The target is S-adenosylmethionine decarboxylase proenzyme from Pseudonocardia: MHVLADVTDVADPACFDPAFLVDAFHDALREAGTTVRRTLVEEFTPHGTSVMVVLAESHASLHTWPERRTMLIDAFTCGPVSPLPVVEKFAAKLGDCRVEVTRVDRGSGGPEH

Our starting binder is an antibody Fv: VH: QVQLQESGPGLVKPSETLSLTCTVSGFSVRYGGWHWVRQAPGKGLEWLGVIYGNSKAKYNTPFTSRLTISVDTSKNQFSLKLSSVTAADTAVYYCARRSELYTSHWGQGTLVTVSS VL: EIVLTQSPDFQSVTPKEKVTITCRASQSVGNLLHWYQQKPDQSPKLLIKHADELVSGIPSRFSGSGSGTDFTLTINSLEAEDAATYYCQQSQSGLSTFGQGTKLEIK

Antibody residues carry H: or L: for the heavy or light chain and are numbered sequentially along each; residues without a prefix belong to the target. Every structure and binding outcome here is computed rather than measured.

The site centers on a helix that offers nonpolar Ala19, Phe20 and Val22 beside acidic Asp23 and Asp27. H:Tyr52 lies against Ala19 and Phe20 and hydrogen-bonds to Asp23, H:Lys58 pairs with both aspartates, and H:Leu101 covers Val22. We compare each candidate with the parent, the best design so far.

## Candidate 1

We begin in CDR-H2 with H:K56Y, which is computed to be highly favorable. The lysine rests on Phe20 alone. Tyrosine keeps that contact, reaches Ala24 and Lys93, and hydrogen-bonds to Asp27. Elsewhere, H:Asn54 picks up Cys15, while L:Asn31 loses a backbone hydrogen bond to Arg37. A broad ring with a polar tip seems well suited to a nonpolar patch edged by an acid. This becomes the parent.

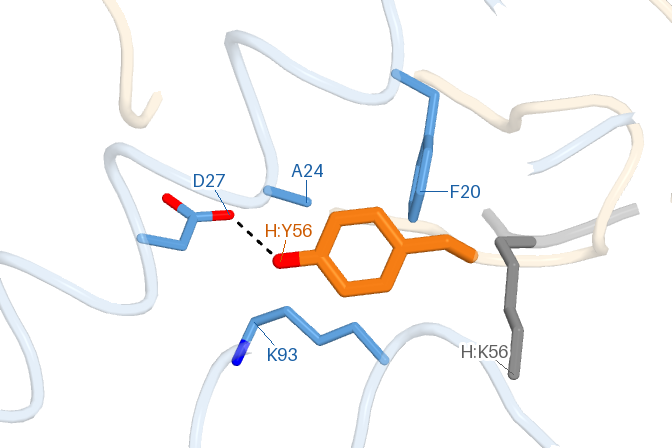
H:K56Y beside Phe20, Ala24, Asp27 and Lys93, with the old side chain gray, the new one orange and target residues blue. Each close-up shows one of several predicted models, with close polar atoms joined by dashes; the text follows the consensus of the predictions, so the two can differ.

## Candidate 2

With H:N54S + L:G94D, the antibody is expected to be a much weaker binder. The shorter serine keeps Ala14 and Phe20 but gives up Cys15, and the salt bridge from H:Arg98 to Asp23 disappears. The new aspartate only grazes Asp27 and Arg30, perhaps bringing unwelcome negative charge toward the acidic helix. Either mutation could be responsible, and we keep neither.

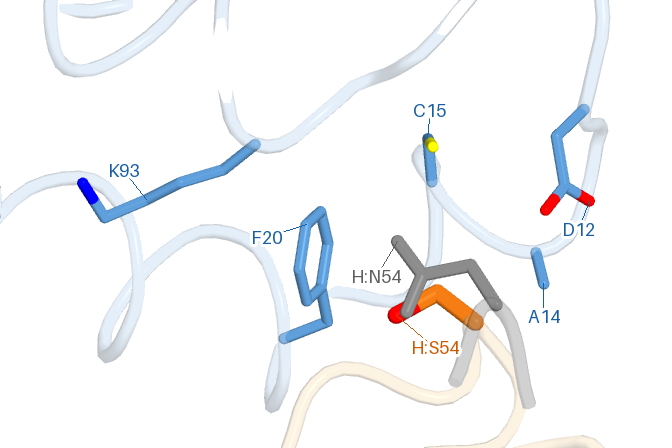
H:N54S with Ala14, Cys15 and Phe20.

## Candidate 3

H:G33I + H:G53V is computed to be strongly unfavorable. The glycines sit at the fringes of Ala19 and Ala14, respectively. Branched side chains might crowd the loops or strain their backbones, but the mutant cannot be placed reliably on the target, so we have no new contacts to examine.

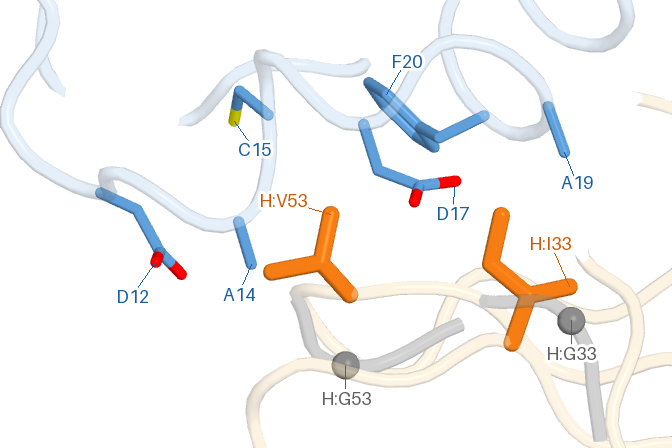
H:G33I + H:G53V with Ala14, Asp17, Ala19 and Phe20.

## Candidate 4

Next comes H:G32R + L:S93F, expected to be a weaker binder. Arginine retains glycine's backbone hydrogen bond to Asp17 and adds a salt bridge. Phenylalanine's backbone bonds to Arg30, which serine only brushed. These gains do not explain the result, and the parent stays.

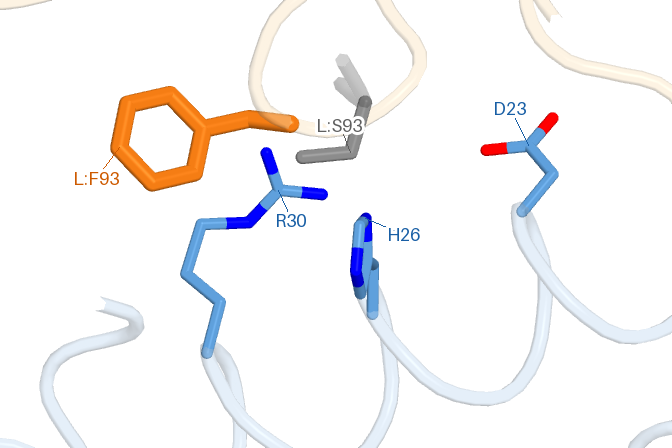
L:S93F near Asp23, His26 and Arg30.

## Candidate 5

The pair H:R98K + L:G94A is computed to be unfavorable. Lysine preserves arginine's salt bridge to Asp23, and alanine, more engaged than the glycine, touches Asp23 and bonds to Asp27 through its backbone. The cost may lie elsewhere: H:Tyr56 comes away from Ala24, and H:Lys58 loses its bridge to Asp23.

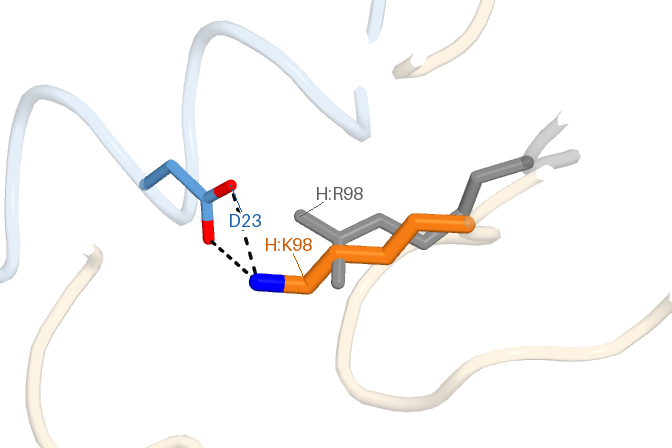
H:R98K beside Asp23.

## Candidate 6

Now take H:Y31F + H:E100I, which is expected to be a stronger binder. Either ring at H:31 rests on Asp17. The larger chemical change is in CDR-H3, where glutamate sat near the similarly charged Glu43 and isoleucine now nestles against Pro18, Val22 and Val41. That plausibly trades repulsion for nonpolar burial, though this pair alone cannot assign the credit. H:Arg98 loses its bridge to Asp23, which suggests that bridge is dispensable. We carry both mutations forward.

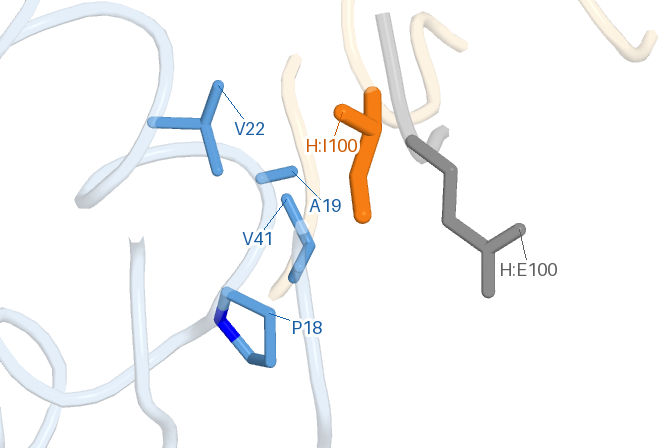
H:E100I with Pro18, Ala19, Val22 and Val41, the old binder overlaid on the new pose.

## Candidate 7

Introducing two tryptophans, H:S99W + L:S91W, is computed to be unfavorable. H:99 exchanges a glancing contact with Ala19 for one with Glu43, and L:91, previously without a steady partner, just reaches Arg30. Although H:Asn54 gains Ala14 and H:Arg98 regains its bridge to Asp23, the rings may add bulk with too little burial to pay for it.

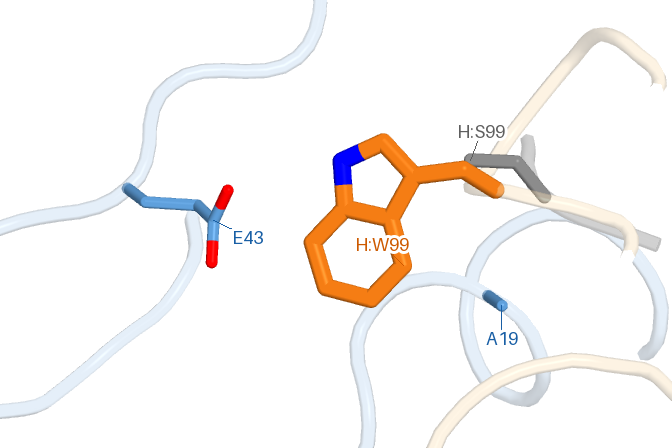
H:S99W with Ala19 and Glu43.

## Candidate 8

L:Q92F is computed to be roughly neutral. The backbone hydrogen bond to Arg30 survives, while glutamine's bond to the Val36 backbone gives way to packing against Val36 and Arg37. It looks like an even trade, and the parent keeps its glutamine.

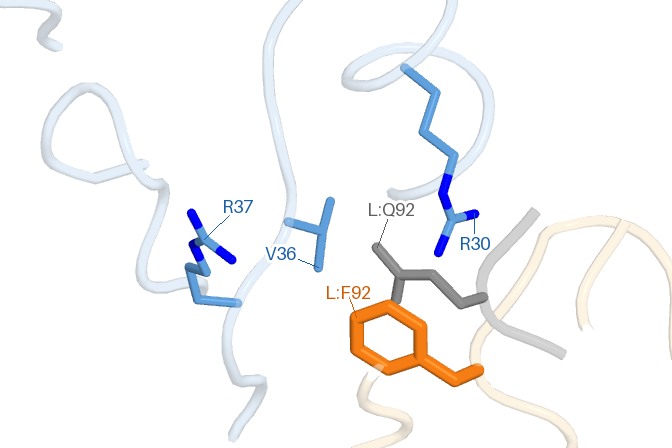
L:Q92F beside Arg30, Val36 and Arg37.

## Candidate 9

The combination H:S99G + L:Q92F is expected to be a weaker binder. Glycine, like serine, scarcely meets Ala19. Phenylalanine now lies against Arg30 and Val36 with neither of glutamine's hydrogen bonds; H:Tyr56 loses Ala24, while H:Asn54 gains Ala14. Since L:Q92F alone makes little difference, we suspect the glycine, by itself or in combination, perhaps because it loosens CDR-H3.

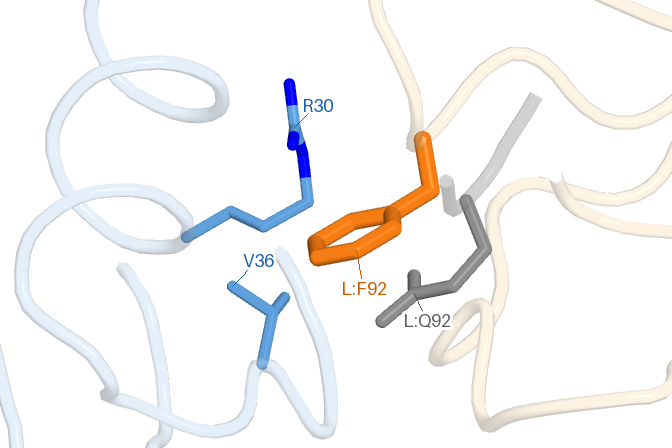
L:Q92F with Arg30 and Val36.

## Candidate 10

The reversion H:F31Y leaves predicted binding about the same. Both rings lean on Asp17, so the hydroxyl seems unimportant. This points to H:E100I as the source of the gain in candidate 6. Phenylalanine stays in the parent.

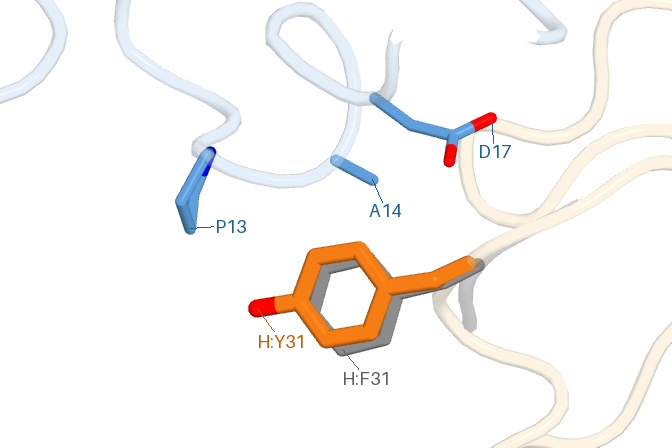
H:F31Y near Pro13, Ala14 and Asp17.

## Candidate 11

Back in CDR-H3, H:R98N + H:T103I is computed to be favorable. Arginine only skims Ala19 and Asp23 in the parent, and asparagine skims Ala19 alone. Neither residue at H:103 contacts the target steadily. The contacts therefore tell us neither why the pair helps nor which mutation matters. Both enter the parent.

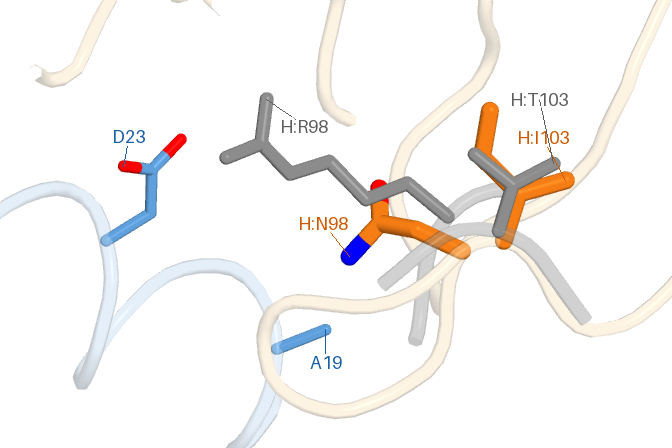
H:R98N + H:T103I with Ala19 and Asp23.

## Candidate 12

An antibody carrying H:F31P + H:G53P is expected to be a weaker binder. Proline at H:31 gives up most of the ring's contact with Asp17, and H:53 stays marginal to Ala14. L:Gln92 gains packing against Val36, but the lost contact or proline's backbone constraints may outweigh that.

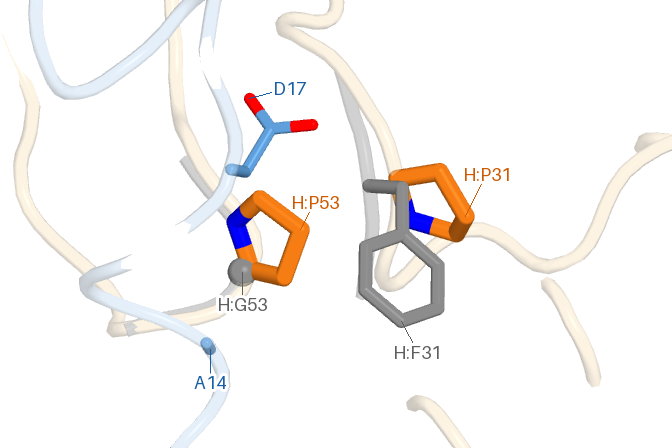
H:F31P + H:G53P beside Ala14 and Asp17.

## Candidate 13

Adding two positive charges with H:S99K + L:N31R is computed to make little difference. Lysine brushes Ala19 as serine did, and arginine lacks even asparagine's faint contact with Arg38. Neither charge finds a partner on the target, and the parent is unchanged.

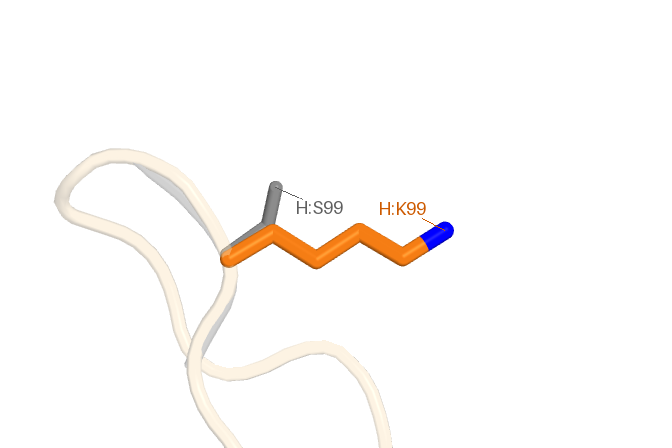
H:S99K, with no target residue close enough to draw.

## Candidate 14

H:Y52V + H:G53R is expected to be a far weaker binder. Valine holds Ala19 and Phe20 but loses tyrosine's packing and hydrogen bond with Asp23. Arginine does much more than glycine: it pairs with Asp12, lies along Ala14, Cys15 and Phe20, and bonds to the Lys93 backbone. H:Ile100 also reaches Glu43. Yet H:Asn54 loses Cys15 and Phe20, and H:Leu101 loses Asp23. Arginine may largely be displacing its neighbor while valine removes an anchor, though we cannot separate the effects.

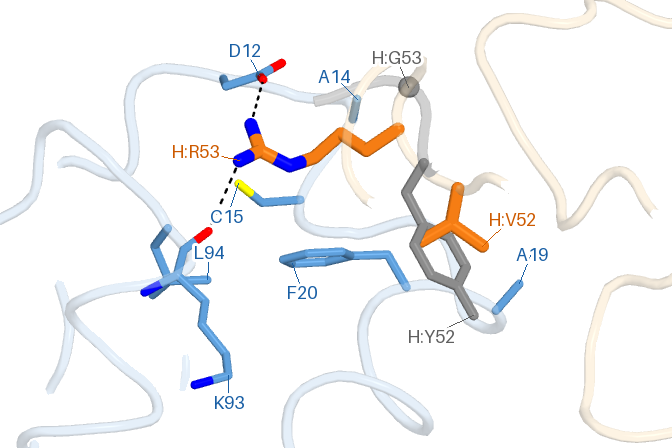
H:Y52V + H:G53R with Asp12, Ala14, Cys15, Ala19, Phe20 and Lys93.

## Candidate 15

Trimming one carbon with H:I100V is computed to be about neutral. Valine retains Pro18 and Val22 but no longer reaches Val41, suggesting that this contact contributes little. We keep isoleucine.

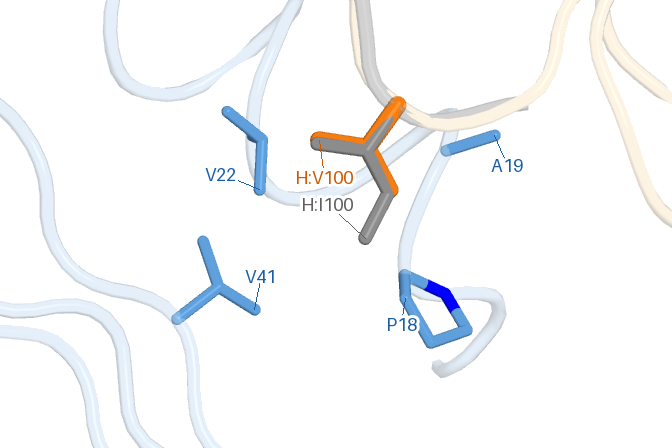
H:I100V with Pro18, Ala19, Val22 and Val41.

## What the predictions favor

Our best design is candidate 11, which carries H:Y31F + H:K56Y + H:R98N + H:E100I + H:T103I and is expected to be a much stronger binder than the start.

Here is its sequence: VH: QVQLQESGPGLVKPSETLSLTCTVSGFSVRFGGWHWVRQAPGKGLEWLGVIYGNSYAKYNTPFTSRLTISVDTSKNQFSLKLSSVTAADTAVYYCARNSILYISHWGQGTLVTVSS VL: EIVLTQSPDFQSVTPKEKVTITCRASQSVGNLLHWYQQKPDQSPKLLIKHADELVSGIPSRFSGSGSGTDFTLTINSLEAEDAATYYCQQSQSGLSTFGQGTKLEIK

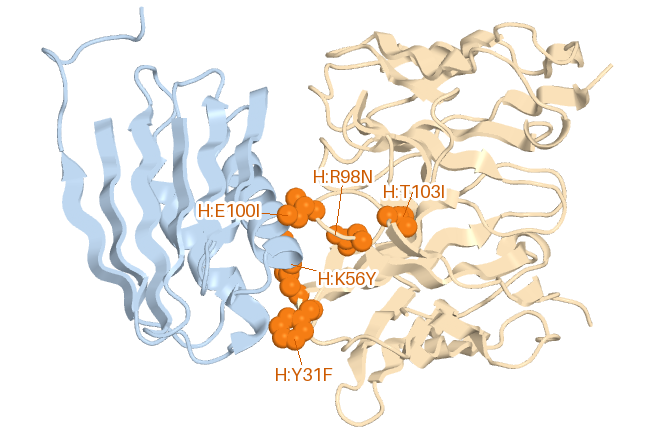
The final complex, with the target pale blue, the binder pale orange and side chains that differ from the start as orange spheres.

So what does this target want? In the confidently modelled interface, the heavy chain does most of the work. The clearest predicted preferences are tyrosine at H:56, covering Phe20 and Ala24 while bonding to Asp27, and isoleucine or valine at H:100, against Pro18 and Val22.

Around them, the favored design keeps H:Tyr52 bonded to Asp23, H:Asn54 against Cys15 and Phe20, positive H:Lys58 between Asp23 and Asp27, and nonpolar H:Leu101 on Val22, although the last two are never varied. The edges are more tolerant: H:31 accepts phenylalanine or tyrosine, and L:92 glutamine or phenylalanine. H:Asn98 and H:Ile103 are favored together, for reasons the contacts leave open.

The predictions argue against an acid at H:100, near Glu43. More tentatively, because the evidence comes from pairs, they discourage tryptophans at H:99 and L:91, glycine at H:99, and replacing the glycines at H:32, H:33, H:53 and L:94. Several of those candidates gain contacts and still fare worse, so whenever you add an interaction, check what its neighbors give up.